Binder variants against the DUF7716 domain-containing protein from Rhodobacterales

Target, the DUF7716 domain-containing protein: MIDTTLGDIMENLDRFSWKDWVFIQIEEKISSSSRCLVIDTNEAELGSDNFTPLAAERLGMKEFLSIQDLQGVLKYLAHYQTNASTAAKCAAATYYFEYDAFMPSEMLNRAGFAGGSNS
Starting binder, a 64-residue minibinder: QSRRYWRIRYEMLEVADDLRQGRISREEAVRQMAELIEELVDAGFDEEDVLRAVRLAARLLRRA

A model of the two together, with the target as the first chain:
Amino acid sequence: MIDTTLGDIMENLDRFSWKDWVFIQIEEKISSSSRCLVIDTNEAELGSDNFTPLAAERLGMKEFLSIQDLQGVLKYLAHYQTNASTAAKCAAATYYFEYDAFMPSEMLNRAGFAGGSNS
Amino acid sequence: QSRRYWRIRYEMLEVADDLRQGRISREEAVRQMAELIEELVDAGFDEEDVLRAVRLAARLLRRA
Repeated sequence: MIDTTLGDIMENLDRFSWKDWVFIQIEEKISSSSRCLVIDTNEAELGSDNFTPLAAERLGMKEFLSIQDLQGVLKYLAHYQTNASTAAKCAAATYYFEYDAFMPSEMLNRAGFAGGSNS
Repeated sequence: QSRRYWRIRYEMLEVADDLRQGRISREEAVRQMAELIEELVDAGFDEEDVLRAVRLAARLLRRA
């Protein structure tokens, strides 16, 4: 189990197992600083609902995406931005979480634009 | 029961990885996902849990 931020996950995806699941704490909105747990859910102790890992439940975290989902998000994003900012990567992941679809190319350009210095 | 649910979702991730790595065809990946959803139904998981699994399978199979 790894306790980190969404930004750290998105910048270091190759260091996480594709079988692991991300749980996220959402205060106001999802951002690169959002606290995450990366959990092997197949081995984790489960909480009171017999579904959510106990560690995530105790922190009030929600199920986010699997590491494999996030790898797909970054692969898709790379078609449009070779040097996407951390903010753009997190925005792309957040969109995927909310809509079950990759962020459209128009939005990817604006998300990278929002995270870049060249506005 | 809950461990079975997560094991089935883990197996869905394995199917998706097999597809991504070219070890199985998309047709075979769809078939394997359907079998895993069938396991959830047969195990008696409620409609919300089954729908969540169907949405996960669809998401993992999406290529665009």

Every structure and every binding outcome on this page was computed by prediction; nothing here was measured in the lab.

The first variant carried two replacements, R9Q and R52K, and is predicted to bind much worse than the starting binder. R9 sits on the binder's first helix, where it packed against the target's W21 and formed a salt bridge with the target's E63. R52, on the third helix, rested on the target's F51. The model could not place the variant reliably, so its new contacts are unknown. Glutamine is uncharged and cannot keep a salt bridge with E63, which may explain part of the loss, but the pair was tried together and the share due to R52K is open. The starting binder remained the working design.

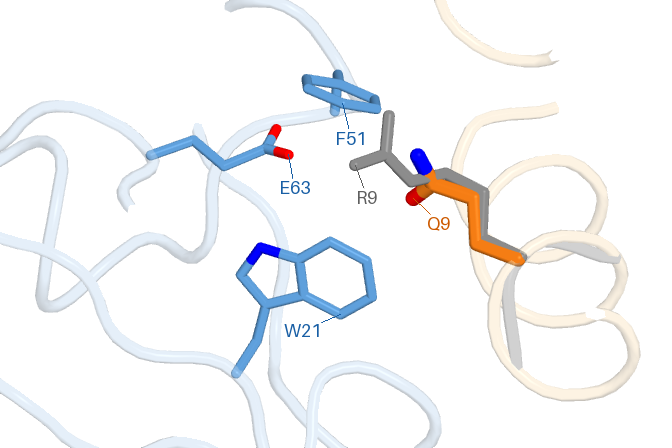
Close-up of R9Q, with the variant laid onto the earlier design's pose: the old side chain is gray, the new one orange, and the target's W21, F51 and E63 are blue. The close-ups each come from a single predicted structure, whose polar contacts are dashed; the text goes by what most predictions agree on, which may be fewer bonds.

S2F replaced a small polar residue near the start of the first helix with a large aromatic one, and the variant is predicted to bind worse. In the working design, the side chain of S2 made a hydrogen bond to the backbone of the target's N50 and also packed against that residue. No trustworthy position came out for the phenylalanine. Its side chain has no group that can hydrogen bond in the way serine's does, so the lost polar contact is a likely reason. S2 was retained.

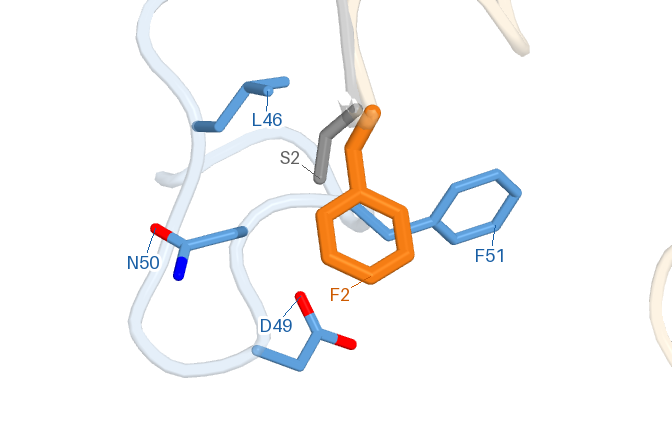
Close-up of S2F, with the target's L46, D49, N50 and F51.

With R59L, on the third helix, the variant is predicted to bind worse. R59 formed salt bridges with two acidic target residues, D69 and D100. It also packed on the target's Y96, and its backbone made a hydrogen bond to Y96. The variant's pose was too uncertain to read. Leucine has no charge to offer D69 or D100, and the loss of both salt bridges probably accounts for much of the drop. The working design kept its arginine.

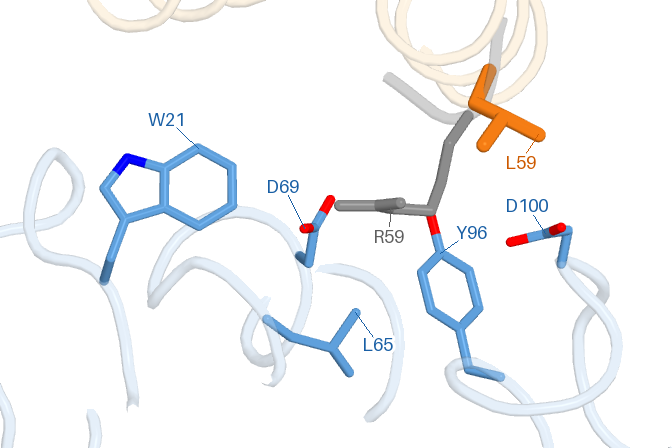
Close-up of R59L, with the target's W21, L65, D69, Y96 and D100.

Next came L13F/E14N, two neighboring replacements on the first helix, and this variant is predicted to bind much worse. L13 had packed among the target's W18, K19, W21 and S66, while its backbone made a hydrogen bond to the target's Q68. E14 lay against W18. Where the new side chains would sit could not be predicted with any confidence. A phenylalanine is bulkier than leucine and may not fit the space between those target residues, yet the effect of E14N cannot be separated from it. Neither replacement was carried forward.

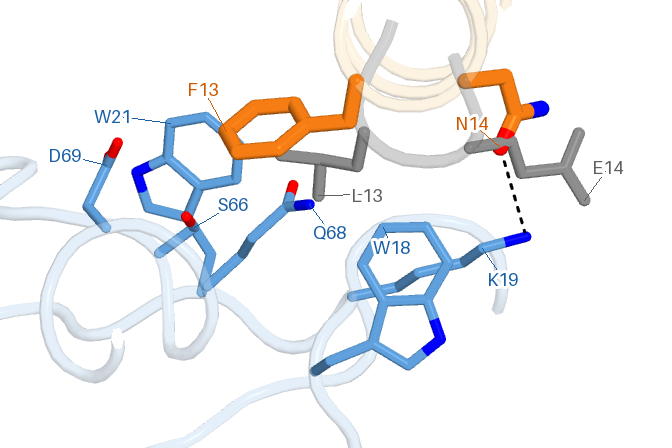
Close-up of L13F/E14N, with the target's W18, K19, W21, S66, Q68 and D69.

L60N put a polar side chain in place of a greasy one on the third helix, and the variant is predicted to bind worse. L60 had only a marginal contact with the target's D69, so there was little at the interface to lose. The prediction gave no dependable pose for N60 either. The contacts therefore don't explain the result. The working design stayed as it was, with L60 in place.

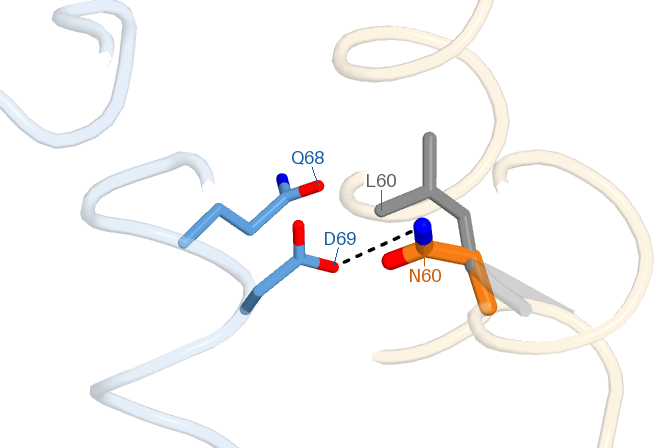
Close-up of L60N, with the target's Q68 and D69.

The W6G variant is predicted to bind much worse. W6, on the first helix, had one of the broadest footprints in the working design: it packed on the target's W21, F23, T41, L46 and F51, and its side chain made a hydrogen bond to the backbone of F51. Glycine has no side chain beyond a hydrogen atom, so it can supply neither the packing nor that hydrogen bond. This is the simplest reading of the large drop, although the variant itself had no reliable pose to inspect. W6 stayed.

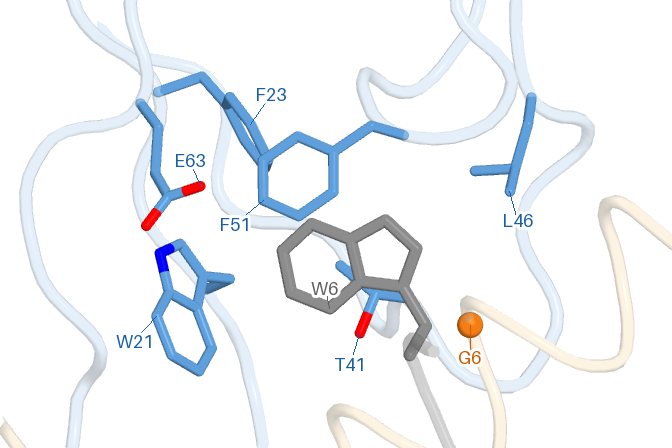
Close-up of W6G, with the target's W21, F23, T41, L46, F51 and E63.

D17V changed a charged residue further along the first helix to a nonpolar one, and the variant is predicted to bind worse. D17 packed on the target's W18, and its backbone made a hydrogen bond to the target's Q68. That hydrogen bond does not involve the side chain, so the replacement would not remove it directly. With the variant's pose unresolved, the contacts leave the cause unclear. The aspartate was kept for the time being.

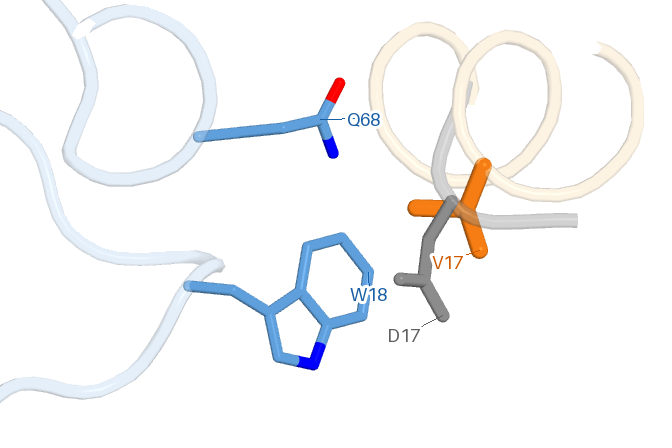
Close-up of D17V, with the target's W18 and Q68.

R9H returned to the position on the first helix that faces the target's W21 and E63, this time as a single replacement, and it is predicted to bind much worse. The arginine's packing on W21 and its salt bridge with E63 were both at stake, and no confident placement was found for the histidine. Histidine is shorter than arginine and mostly uncharged at neutral pH, so it is a poor substitute as a partner for E63. That fits the result for R9Q/R52K as well. R9 remained in the working design.

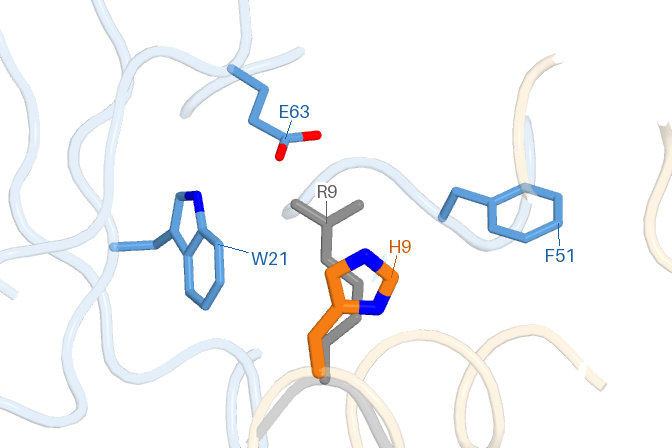
Close-up of R9H, with the target's W21, F51 and E63.

Y10L, on the first helix, is predicted to bind better. Y10 had made a hydrogen bond to the target's K19 and packed on K19 and N42. L10 gave up the hydrogen bond but still packed on both residues, and it added contact with the target's W21. Elsewhere, the binder's R59 came to pack on the target's L65 and its R62 on D100 and A101, while L13 no longer packed on K19. A nonpolar side chain probably suits this spot because it can rest against the tryptophan and the carbon chain of the lysine. Y10L was carried forward, making this the new working design.

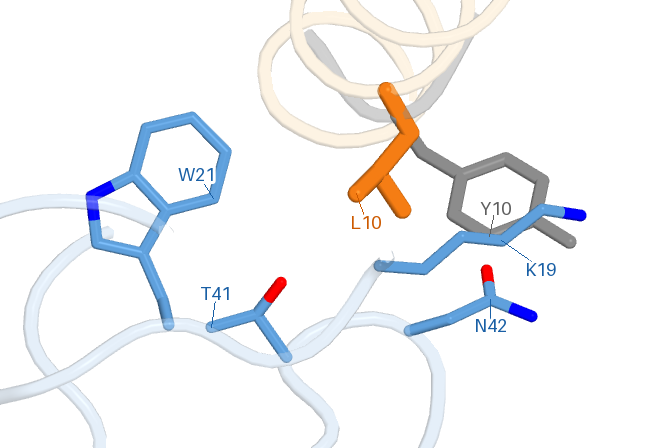
Close-up of Y10L, with the target's K19, W21, T41 and N42.

A53V added a little bulk to the third helix, and the variant is predicted to bind worse than the working design with L10. Neither A53 nor V53 had a lasting contact with the target. The visible changes were elsewhere: the binder's E14 no longer packed on the target's W18, and R62 no longer packed on A101. The larger side chain may have shifted the binder slightly, but the contacts alone don't establish that. A53 was kept.

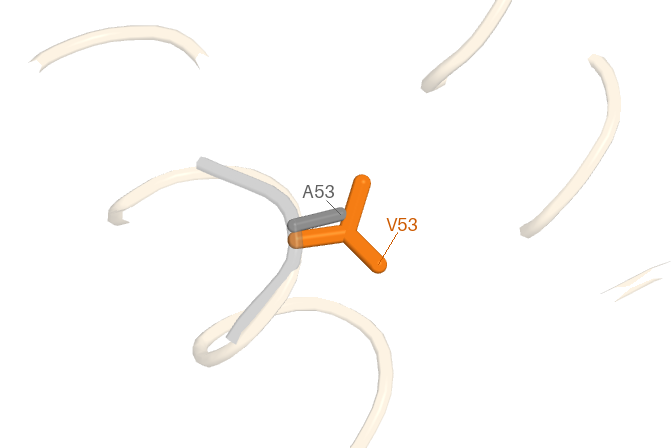
Close-up of A53V; no target residue is close enough to be drawn.

R3V/L10M, a pair on the first helix, is predicted to bind much worse. The side chain of R3 had made hydrogen bonds to the backbones of the target's N42 and A44, whereas V3 had only a slight contact with L46. M10 still packed on the target's K19 and N42 but not on W21. The binder's R59 also lost its packing on L65 and its backbone hydrogen bond to Y96, and R62 lost A101. Valine cannot make the side-chain hydrogen bonds that arginine did, a plausible contributor, but the two replacements were not tested apart. The working design kept R3 and L10.

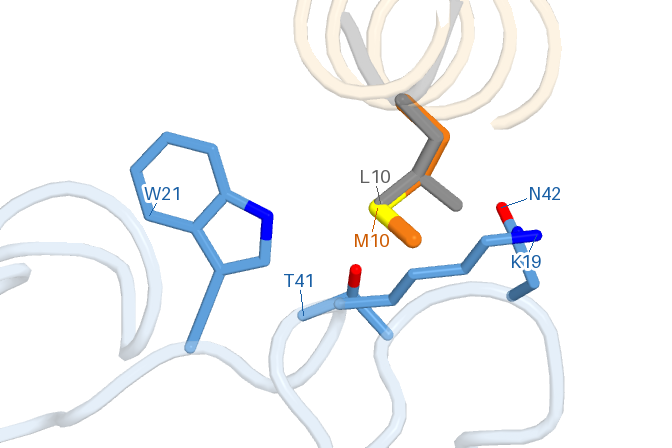
Close-up of L10M, with the target's K19, W21, T41 and N42.

L60F tried a large aromatic side chain at the third-helix position where asparagine had been tried before, and it is predicted to bind worse. Both the old leucine and the new phenylalanine only grazed the target's Q68 and D69. Around them, the binder's L13 gained packing on K19, while R59 lost its packing on L65 and its backbone hydrogen bond to Y96. The extra bulk may have disturbed R59 nearby, though this is only an inference. L60 stayed.

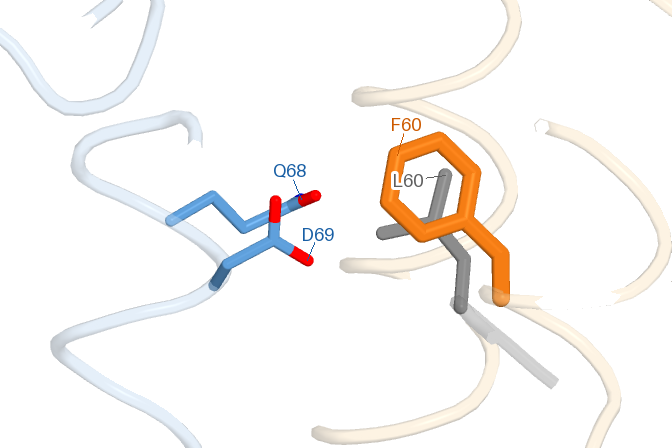
Close-up of L60F, with the target's Q68 and D69.

R7D/D17R swapped the charges at two positions on the first helix, and the variant is predicted to bind better. R7 had no steady contact with the target, while D7 made a hydrogen bond to N42. D17 had packed on the target's W18. R17 did so too, and its backbone made a hydrogen bond to Q68. Other contacts were exchanged: the binder's W6 gained a backbone hydrogen bond to N42 and L13 regained K19, while L10 lost W21, L13 lost its packing on Q68 and E14 lost K19. The new polar contact from D7 may help, but the gain belongs to the pair until either is tested alone. Both replacements entered the working design.

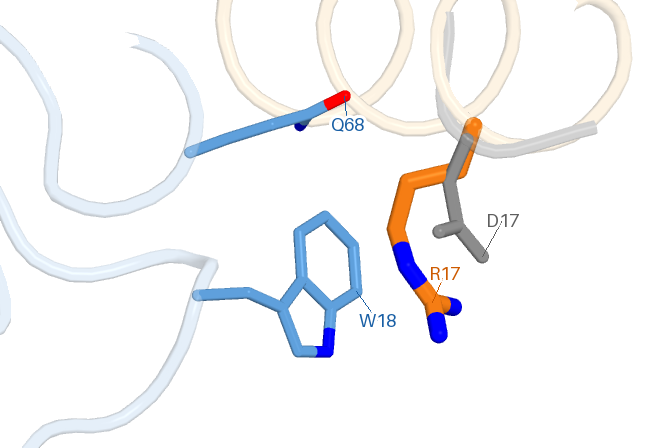
Close-up of D17R, with the target's W18 and Q68.

D49R, at the start of the third helix, is predicted to bind much better. D49 had no steady contact with the target, but R49 packed on the target's F51. Other changes came with it: the binder's R52 formed a salt bridge with E63, R59 packed on D100, and A64 packed on G72. Arginine is long enough to reach the aromatic ring, and its positive charge is generally favorable beside one, which offers a reasonable explanation. The replacement was carried forward, and the working design now held L10, D7, R17 and R49.

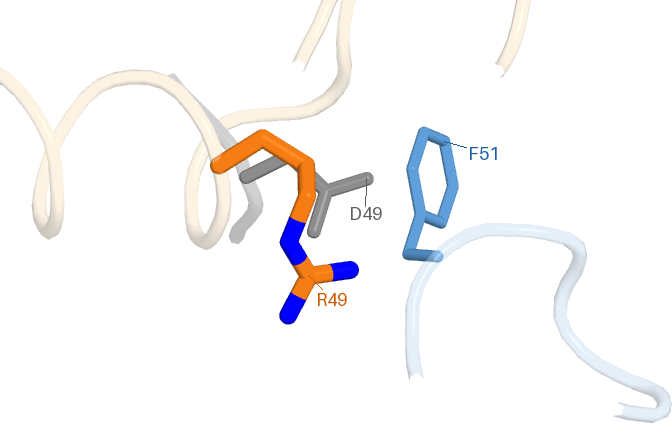
Close-up of D49R, with the target's F51.

R17D restored the original aspartate at position 17 while leaving D7 and the other replacements in place, and it is predicted to bind worse. R17 had packed on the target's W18, while D17 had only a faint contact with Q68. The binder's A64 also lost its packing on G72 and F102. Aspartate's shorter side chain probably gives less cover over the tryptophan in this setting, although it had reached W18 in the earlier designs. This variant isolates position 17 and supports arginine there. R17 was retained.

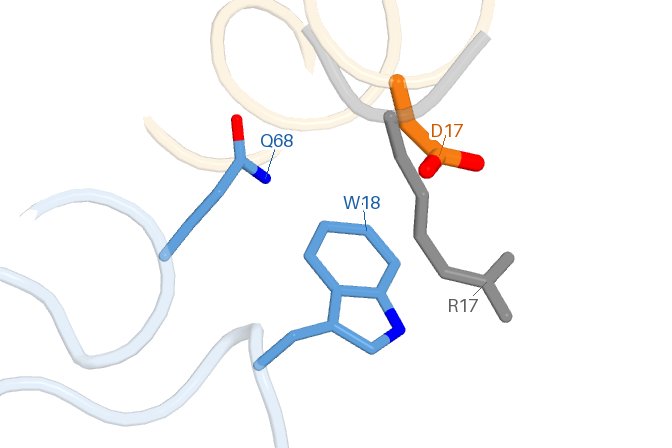
Close-up of R17D, with the target's W18 and Q68.

R63N, in the loop at the binder's end, is predicted to bind about as well as the working design. R63 had barely met the target's F102. N63 did far more: it made a hydrogen bond to Y96, packed on Y96 and F102, and used its side chain for a hydrogen bond to the backbone of D100. Against that, the binder's R59 lost its packing on L65 and its backbone hydrogen bond to Y96, and R62 lost A101. The new contacts may simply have offset the lost ones. The replacement was not carried forward, and R63 remained.

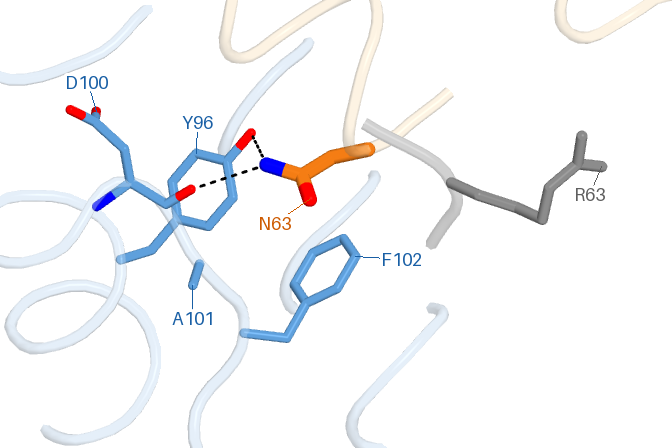
Close-up of R63N, with the old binder laid onto the new pose and the target's Y96, D100, A101 and F102.

Y5V, near the start of the first helix, is predicted to bind worse. Both residues packed on the target's F51, so the position kept its partner. The binder's W6 and R9 gained packing on F51 as well, while F45 lost its own contact with that residue and R62 lost A101. Valine is smaller and not aromatic, so it probably covers the phenylalanine less well than tyrosine does. The working design kept Y5.

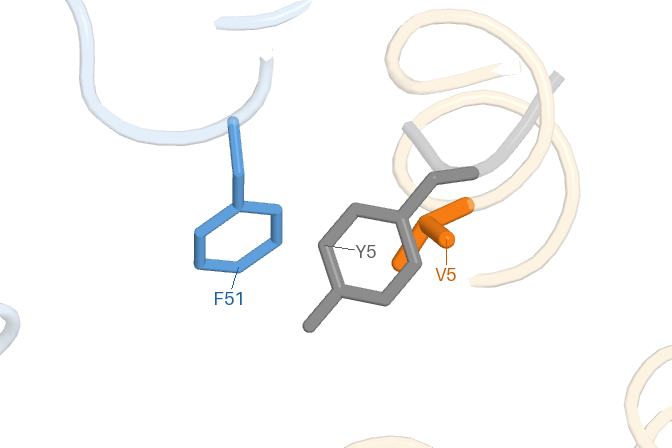
Close-up of Y5V, with the target's F51.

L56F, on the third helix, is predicted to bind worse. L56 packed on the target's W21. F56 did the same and also touched D69, and the binder's R20 gained packing on Q68. Meanwhile, R59 lost its packing on L65, R62 lost A101 and A64 lost G72. The larger ring may have cost the neighboring residues some of their fit, since its own contacts did not shrink. L56 was kept.

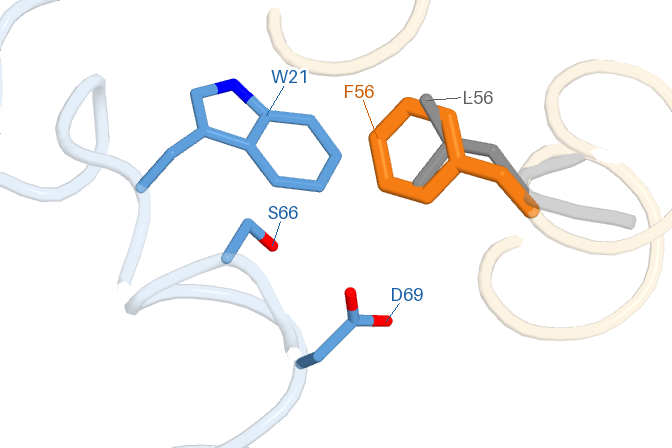
Close-up of L56F, with the target's W21, S66 and D69.

The best design overall is therefore the one that took up Y10L, R7D/D17R and D49R in turn, and it is predicted to bind much better than the starting binder.

Best design: QSRRYWDIRLEMLEVARDLRQGRISREEAVRQMAELIEELVDAGFDEERVLRAVRLAARLLRRA

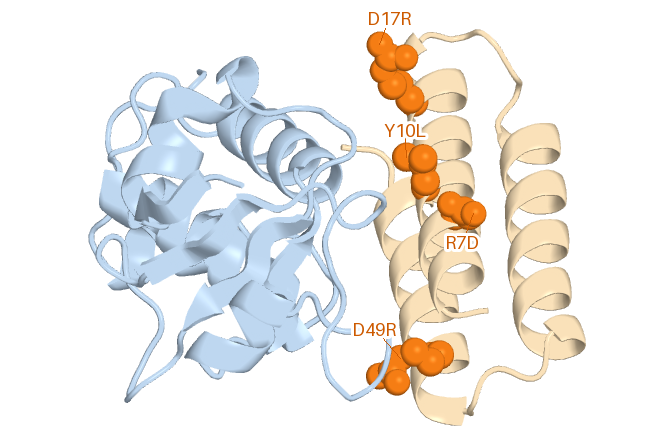
The whole final complex, with the target pale blue, the binder pale orange, and the side chains that differ from the start shown as orange spheres.

What this target seems to want is an aromatic and nonpolar core ringed by well-placed charges. On the first helix, the predictions favor a tryptophan at position 6, where it spans the target's W21, F23, T41 and L46, and a tyrosine at position 5 against F51. Leucine is favored at position 13, beside W18, K19 and W21, although its only test was paired with E14N. Position 10 does better with leucine than with tyrosine. Methionine there appeared only alongside R3V, so its own effect is unknown. On the third helix, leucine is favored at position 56 against W21.

Positive charge is the other clear theme. R9 pairs with the target's E63, and neither glutamine nor histidine held up in its place, though glutamine came with R52K. R59 serves D69 and D100, and leucine there was predicted to be worse. Arginine at position 49 reaches F51 and came with the largest predicted gain. At position 17, arginine against W18 is favored over aspartate in the final setting, and valine fared worse than aspartate in the original one. R3 reaches the backbones of N42 and A44, but its replacement was tested only together with L10M. D7 offers a hydrogen bond to N42, with its own contribution still unseparated from that of R17. Near the start of the helix, a small polar serine at position 2 is favored over phenylalanine.

The predictions also advise against removing charge opposite the target's acidic residues, trimming the aromatic residues that cover F51 and W21, and adding bulk to the third helix. A53V, L60F and L56F were all predicted to be worse, even though their direct contacts scarcely suffered. L60 tolerated neither a polar nor a larger aromatic replacement, despite hardly touching the target. Position 63 is more permissive: asparagine made several new contacts there without a predicted gain, a reminder that contacts added in one place can be paid for in another.